Interviewer: What is the starting design, and how does it sit on its target?

The target, a MarR-family DNA-binding transcriptional regulator from Actinomycetota: MAETRWLDDHEQGAWRAYLRMNTVLGAALSRQMQTESMLSMQDFEVLVHLTDVDDARLRVSELARAMRWEKSRLSHHLSRMEKRGLIGREECSSDGRGAFIVLTPEGRAAIEAAAPSHVDAVRRHFFDVLTDDDVKALTSIAGRVIARVEATDTCPSE

The starting minibinder, 90 residues long: PTDEELVAKLSDEELKEIWHLWKASETDEGFEEIKRYVRRLLERLGVSLEEFVDGEITDSGFGRFKYRIAALAMEYLKENSEEFRRELAQ

A model of the two together, with the target as the first chain:
């Protein structure tokens, strides 16, 4: 039986702070998006991924992989977004299968309208309390953890 | 008429209702509710939905129209209603 290598007091403090920060910050940013824009954070995340690609179109499976969502959960959310006019579906004119999720002019207007106040909230709640050295450390820490997780994780979320 | 001309014909109370219904429209029931409300407004104003939706009226096309009207309502209310601004700020 392998012995547990418990976190020491310093590591435990940092870990608990990290977890609480994610909860508190996430809730604050979600409320900001809901109250100051036409979008939920889930809407915003979909629209960001669409604007990040050159032709503003993605298959549902590609989007689910990028967002780390189950495909059925994402499909349901996309249907609600479509009913609200934020995205559409575009049939492939070639002999390929399936439709693309595409950004509508209204969806593009929505994310463009939402982004400035969201960036302001990210600055107020997060970056304004950090030094330049903190930001560099955050980038380095996040990069190392992401690389470790992606290197050891062979179980893609689909 | 343009979307702006349509919105200009609505009262502050109607604009607030459109915005609240937009926020509730993530469910099937909420979607149907804003759809009925907007249809009643258009009937009162004597305009047809076909003037604002390209081609066949689908849920997606109606959704795009709803977005545009709700967005204009929000912009107007943010500029012109202290009560609305307090509501957003909580």
């Amino acid at each position: 039986m392998a012995e547990t290598r418990w976190l020491d007091d310093h590591e435990q403090g940092a870990w608990r702070a990290y977890l609480r920060m994610n909860t508190v910050l996430g809730a604050a940013l979600s409320r900001q998006m809901q109250t100051e824009s036409m979008l939920s954070m889930q809407d915003f995340e979909v629209l960001v991924h669409l604007t990040d690609v050159d032709d503003a179109r993605l298959r549902v499976s590609e989007l689910a992989r990028a967002m780390r969502w189950e495909k059925s959960r994402l499909s349901h959310h996309l249907s609600r977004m479509e009913k609200r006019g934020l995205i559409g579906r575009e049939e492939c004119s070639s002999d390929g299968r399936g439709a693309f999720i595409v950004l509508t002019p209204e969806g593009r207007a929505a994310i463009e309208a939402a982004a400035p106040s969201h960036v302001d909230a990210v600055r107020r709640h997060f970056f304004d309390v950090l030094t330049d050295d903190d930001v560099k450390a955050l980038t380095s820490i996040a990069g190392r953890v992401i690389a470790r997780v992606e290197a050891t994780d062979t179980c893609p979320s689909e | 008429p343009t979307d702006e001309e349509l919105v200009a014909k609505l009262s502050d109370e109607e604009l607030k209702e459109i915005w609240h219904l937009w926020k509730a429209s993530e469910t099937d029931e909420g979607f149907e509710e804003i759809k009925r409300y907007v249809r009643r407004l258009l009937e009162r104003l004597g305009v047809s939905l076909e003037e604002f939706v390209d081609g066949e009226i689908t849920d997606s096309g109606f959704g795009r129209f709803k977005y545009r009207i709700a967005a204009l309502a929000m912009e107007y209310l943010k500029e012109n209603s202290e009560e609305f601004r307090r509501e957003l700020a909580q």

Designer: Binder Trp22, Tyr67 and Met74 gather around Met38 in a target loop. Binder Glu26 and Asp28 pair with target Arg84 and Lys83, while binder Arg64 and Arg68 pair with target Glu106. All structures and binding changes here are predictions, not measurements.

Interviewer: How does E26K+S60N+G63D fare?

Designer: It scores far below the start. Binder Glu26, in a loop, loses its partner charge for target Arg84, and lysine probably repels that arginine. The helix 4 mutations alter residues that only graze the target. With no reliable pose, the cause stays uncertain.

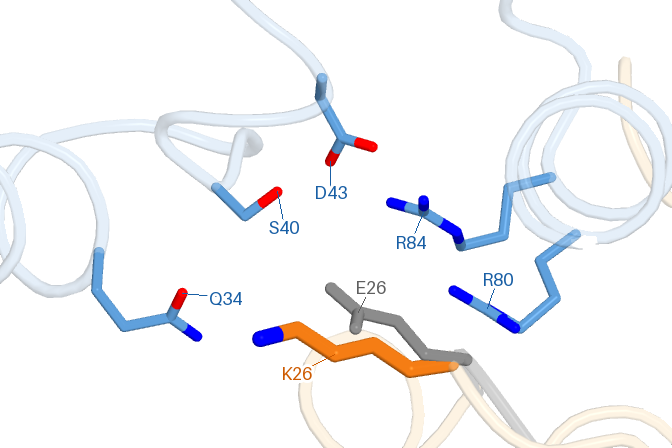
E26K overlaid on the earlier pose near target Asp43 and Arg84, with the old side chain gray, the new orange and target residues blue. Only one of the repeated predictions is pictured each time, with dashes for its possible hydrogen bonds; the discussion ignores those that don't recur across predictions.

Interviewer: And S48P+E79K?

Designer: Predicted binding is stronger, making this the incumbent. Neither binder position, in a loop and helix 4 respectively, holds a target contact before or after, so contacts don't explain the gain.

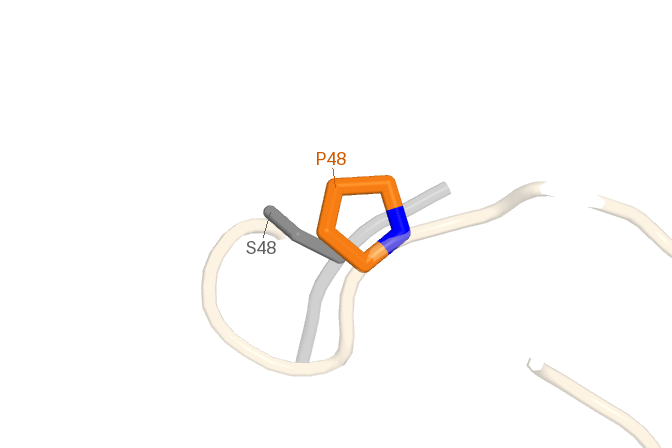
S48P, with no target residue near enough to draw.

Interviewer: What about W19Y+K66L+M74Y?

Designer: This mutant scores far above the incumbent and replaces it. On helix 4, binder Tyr74 keeps methionine's packing against target Ser37 and Met38 and adds hydrogen bonds to the backbone of target Glu36 and Ser37. That plausibly helps, though no mutation is isolated. Binder Tyr19, on helix 2, still meets target Met38, and Leu66 has no lasting contact.

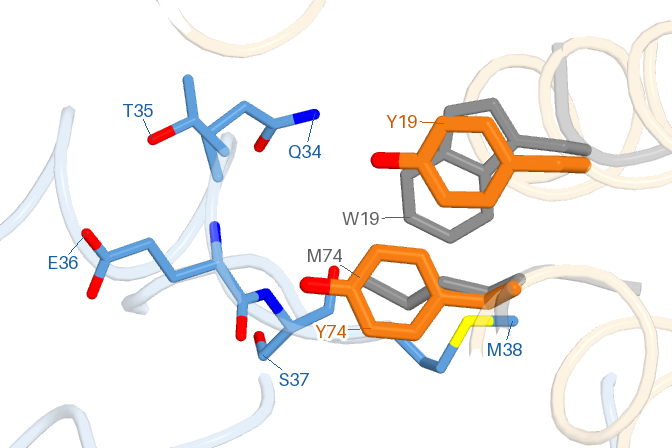
M74Y and W19Y beside target Glu36, Ser37 and Met38.

Interviewer: What does V53I+D54E+A71V do?

Designer: It is predicted to weaken binding. The loop mutations lie away from the target, and binder Val71 only brushes target Met38, as alanine does. Binder Trp22 loses target Leu86, but the cause is unclear.

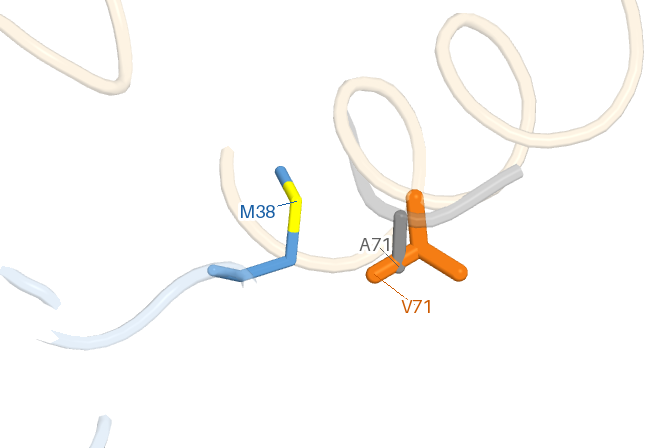
A71V next to target Met38.

Interviewer: And K23Y+G63S+Y67E?

Designer: Predicted binding is much weaker, and no dependable pose emerges. In the incumbent, binder Lys23 on helix 2 hydrogen-bonds to the backbone of target Gln34 and Ser37, and Tyr67 on helix 4 covers target Met38, Glu106 and Ala110. Glutamate at 67 would probably suit neither the nonpolar surface nor the neighbouring acid.

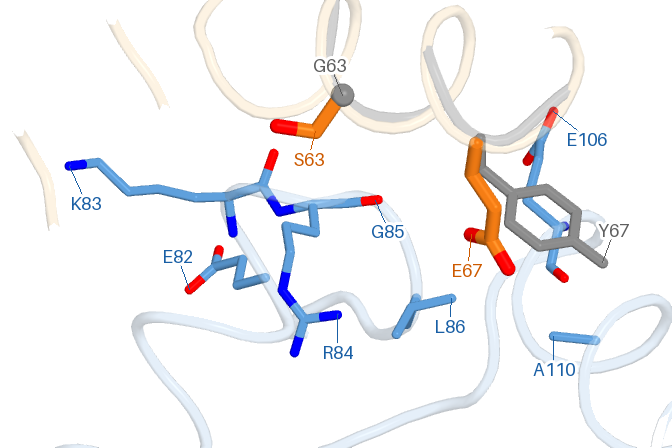
Y67E and G63S overlaid on the earlier pose near target Arg84, Glu106 and Ala110.

Interviewer: How about V53I+Y67L+A70S?

Designer: It is predicted to bind more tightly and becomes the incumbent. Binder Leu67 gives up tyrosine's hydrogen bond and packing with target Ala110, keeps target Met38 and Glu106, and picks up target Leu86. Leucine may fit that largely nonpolar patch better. Binder Ile53 stays clear of the target, and Ser70 only skims it.

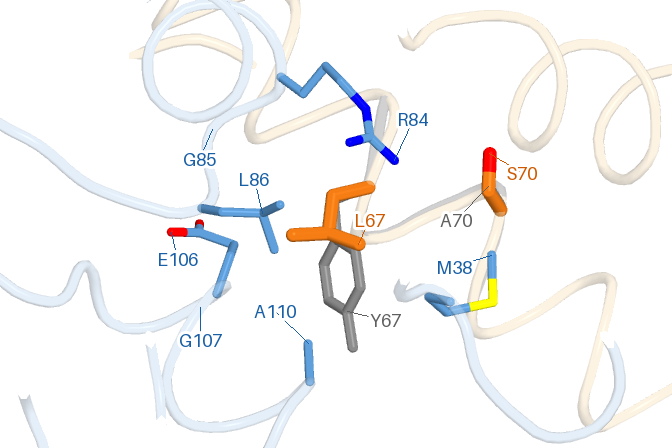
Y67L and A70S near target Met38, Leu86 and Glu106.

Interviewer: What happens with L67T+A71G?

Designer: It scores far below the incumbent. Binder Thr67 gains a hydrogen bond to target Arg84's backbone but loses target Met38 and Leu86. Binder Ala71, now resting on that methionine, becomes a glycine that hardly reaches it, and Tyr74 loses it too. Lost nonpolar packing probably outweighs the new bond.

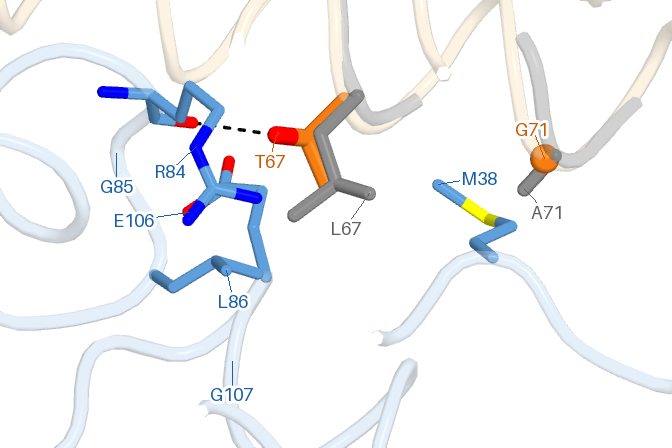
L67T and A71G near target Met38, Arg84 and Leu86.

Interviewer: And S60Y+R68E, both on helix 4?

Designer: Predicted binding is far weaker. Binder Tyr60 extends serine's contact with target Glu82 to Gly88 and Thr104. However, binder Glu68 replaces a salt bridge to target Glu106 with a like charge, the likelier problem. Binder Leu67 and Ala71 also leave target Met38.

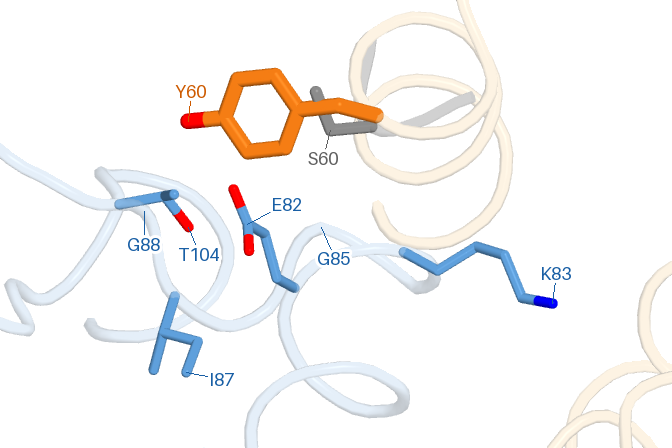
S60Y among target Glu82, Gly88 and Thr104.

Interviewer: What of P1M+L67Y+S70A?

Designer: It scores below the incumbent. Binder Tyr67 recovers its hydrogen bond to target Ala110 but drops target Leu86. Binder position 1 stays away from the target and 70 remains marginal, so this again suggests leucine suits 67 better.

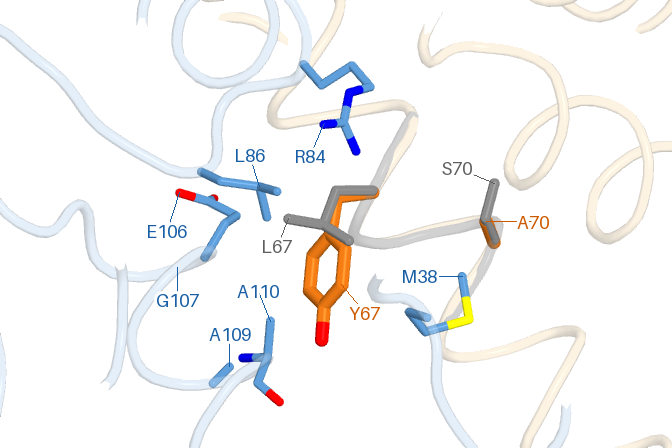
L67Y and S70A near target Met38, Leu86 and Ala110.

Interviewer: How does K23S+E26Y+R64K compare?

Designer: It is predicted to bind more weakly. Binder Ser23 keeps only a bond from its own backbone to target Gln34. Binder Tyr26 hydrogen-bonds to that glutamine but cannot form the salt bridge with target Arg84. On helix 4, binder Lys64 still touches target Glu106 without arginine's salt bridge. The lost charge pairs may matter most.

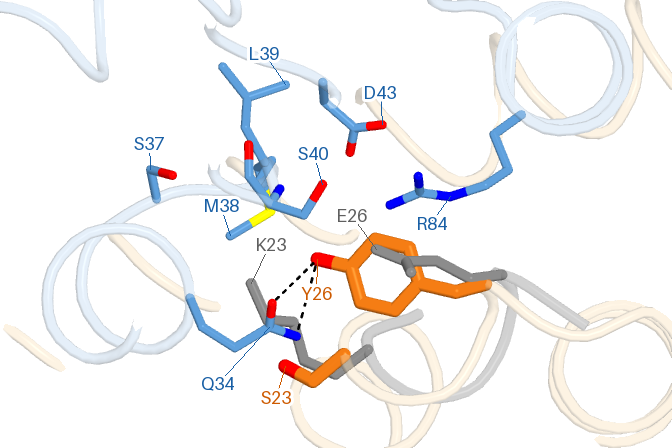
E26Y and K23S near target Gln34, Ser40 and Arg84.

Interviewer: And F31Y+D59L+Y74F?

Designer: Predicted binding weakens. Binder Phe74 still lies against the target loop but lacks the hydroxyl that, in the incumbent, bonds to the backbone of target Thr35 and Glu36. Binder Tyr31, on helix 3, loses target Arg84, and Leu59 loses aspartate's contact with target Lys83. Any of these could contribute.

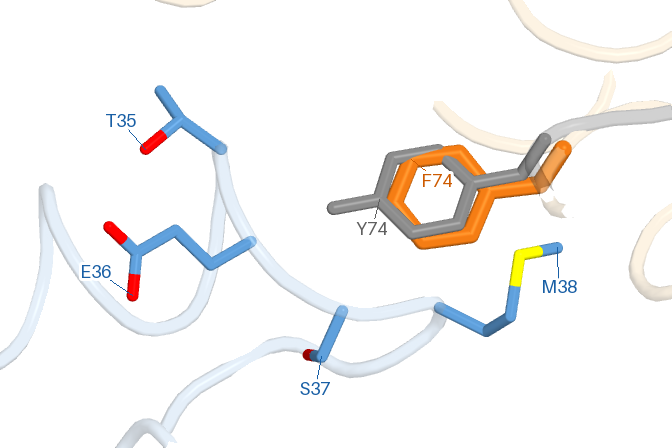
Y74F beside target Thr35, Glu36 and Met38.

Interviewer: What does K23E+A71D give?

Designer: It scores far below the incumbent, with no trustworthy pose. Glutamate at binder 23 cannot donate lysine's hydrogen bonds to the target's backbone carbonyls. Aspartate at binder 71 would press a charge against target Met38, which is probably costly too.

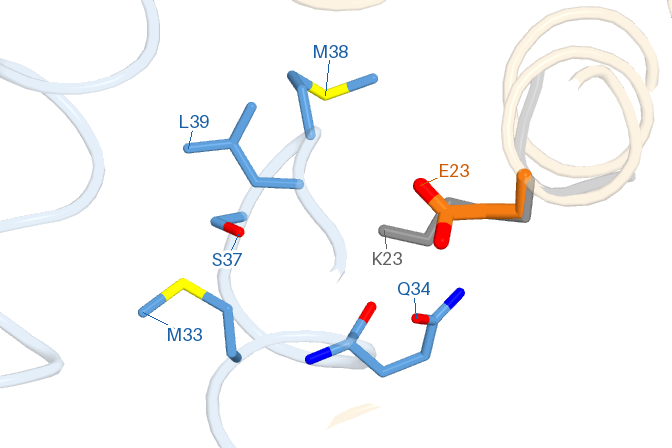
K23E overlaid on the earlier pose near target Gln34 and Ser37.

Interviewer: And K23R+L67A+A89T?

Designer: This mutant is predicted to bind more weakly. Binder Arg23 keeps lysine's backbone bonds and adds others to target Met38 and Leu39. But binder Ala67 no longer reaches target Met38 or Leu86, and Thr89, on helix 5, loses alanine's backbone bond to target Arg31. Those losses could mask any benefit from arginine.

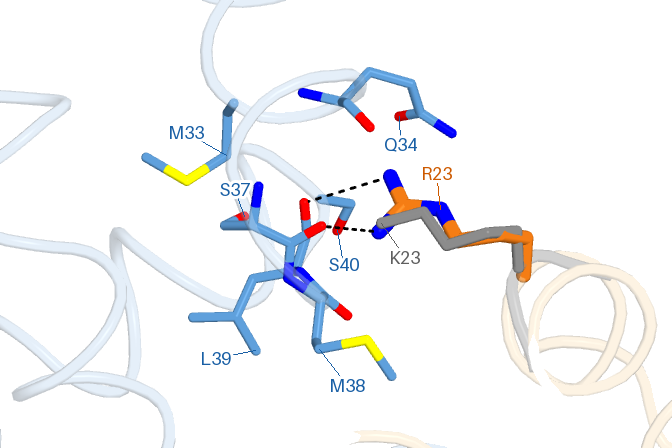
K23R along target Gln34, Ser37, Met38 and Leu39.

Interviewer: How about A71V+Y74F+K79E?

Designer: It scores below the incumbent. Binder Val71 meets target Ala110 instead of Met38, and Leu67 loses that methionine too, suggesting a shifted helix. Binder Phe74 again forfeits tyrosine's hydrogen bonds, while position 79 remains out of contact.

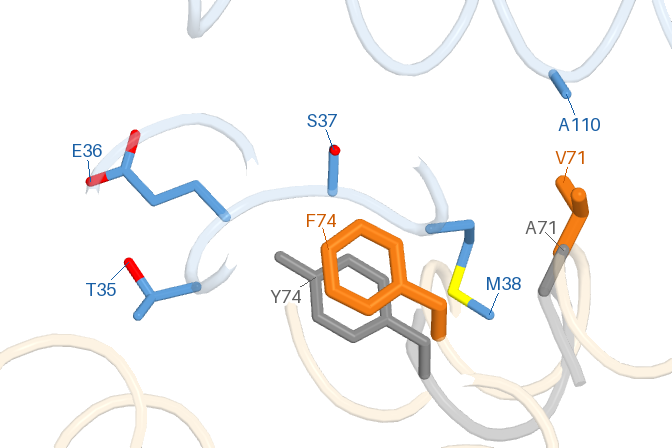
Y74F and A71V near target Glu36, Met38 and Ala110.

Interviewer: And Y19E+D28W?

Designer: The pair is predicted to weaken binding. On helix 3, binder Trp28 leans on target Lys83 but gives up aspartate's salt bridges to target Arg80 and Lys83, and this basic patch probably prefers an acid. Binder Glu19 loses only tyrosine's faint contacts.

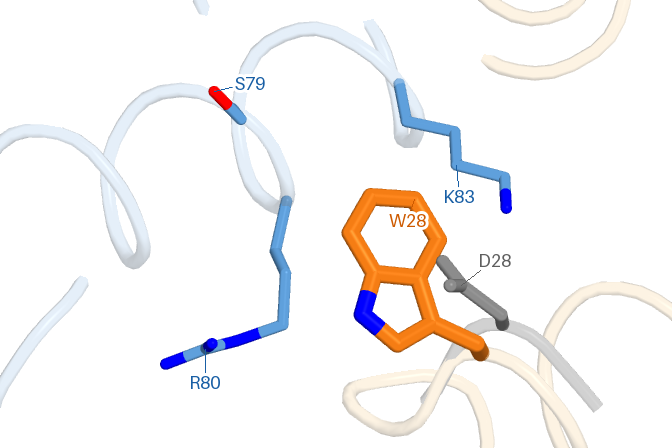
D28W beside target Arg80 and Lys83.

Interviewer: What happens with R68F+S70A+A71L?

Designer: Predicted binding is much weaker, and the pose becomes unreliable. Binder Phe68 cannot make arginine's salt bridge to target Glu106, and Leu71 may be too bulky where alanine fits against target Met38.

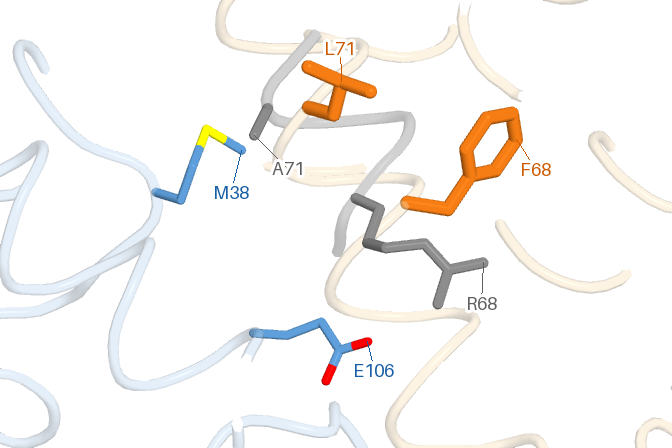
A71L and R68F overlaid on the earlier pose near target Met38 and Glu106.

Interviewer: And G63L+R64L+A89H?

Designer: It scores far below the incumbent, without a credible pose. Binder Leu64 cannot pair with target Glu106, and Leu63 may crowd target Lys83, Arg84 and Gly85, which glycine just skirts. Whether His89 keeps the bond to target Arg31 is unknown.

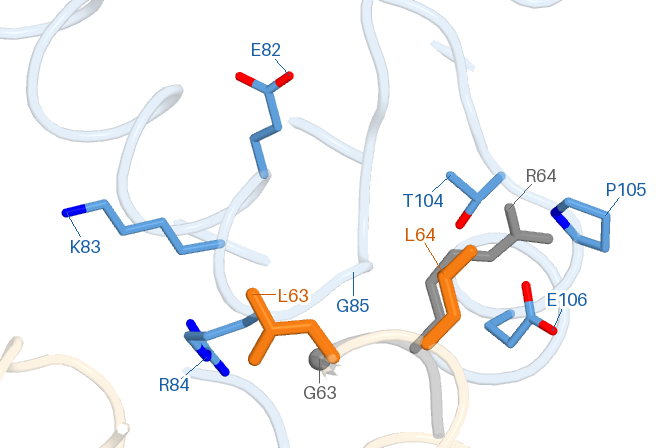
R64L and G63L near target Arg84, Gly85 and Glu106.

Interviewer: Which design comes out best overall?

Designer: The one carrying S48P+E79K, W19Y+K66L+M74Y and V53I+Y67L+A70S. It scores far above the start, and its predicted interface is confident.

Its sequence: PTDEELVAKLSDEELKEIYHLWKASETDEGFEEIKRYVRRLLERLGVPLEEFIDGEITDSGFGRFLLRISALAYEYLKKNSEEFRRELAQ

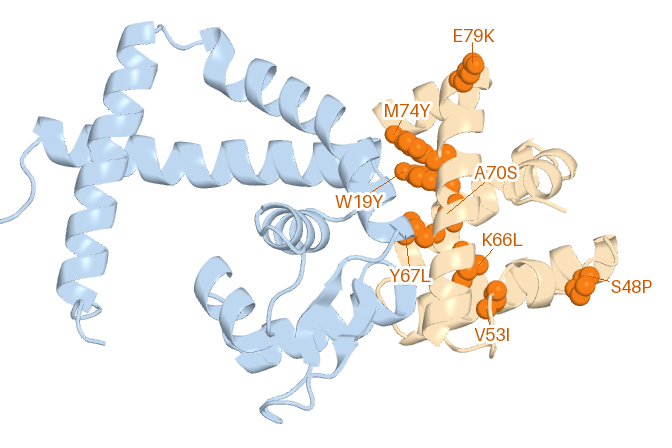
The final complex, with the target pale blue, the binder pale orange and side chains that differ from the start as orange spheres.

Interviewer: So what does this target want from a binder?

Designer: The predictions favor nonpolar cover for target Met38, from binder Trp22, Leu67 and a small Ala71, with the leucine also reaching target Leu86. They favor hydrogen-bond donors for the nearby target backbone, from binder Tyr74 and Lys23. Charges should be complementary: binder Glu26 and Asp28 facing target Arg80, Lys83 and Arg84, with Phe31 packed alongside, and binder Arg64 and Arg68 facing target Glu106.

Avoid breaking those charge pairs, putting acids at binder 23, 67 or 71, shrinking Leu67, resizing Ala71, enlarging Gly63 or removing Tyr74's hydroxyl. Because the mutations come in groups, each preference is an inference.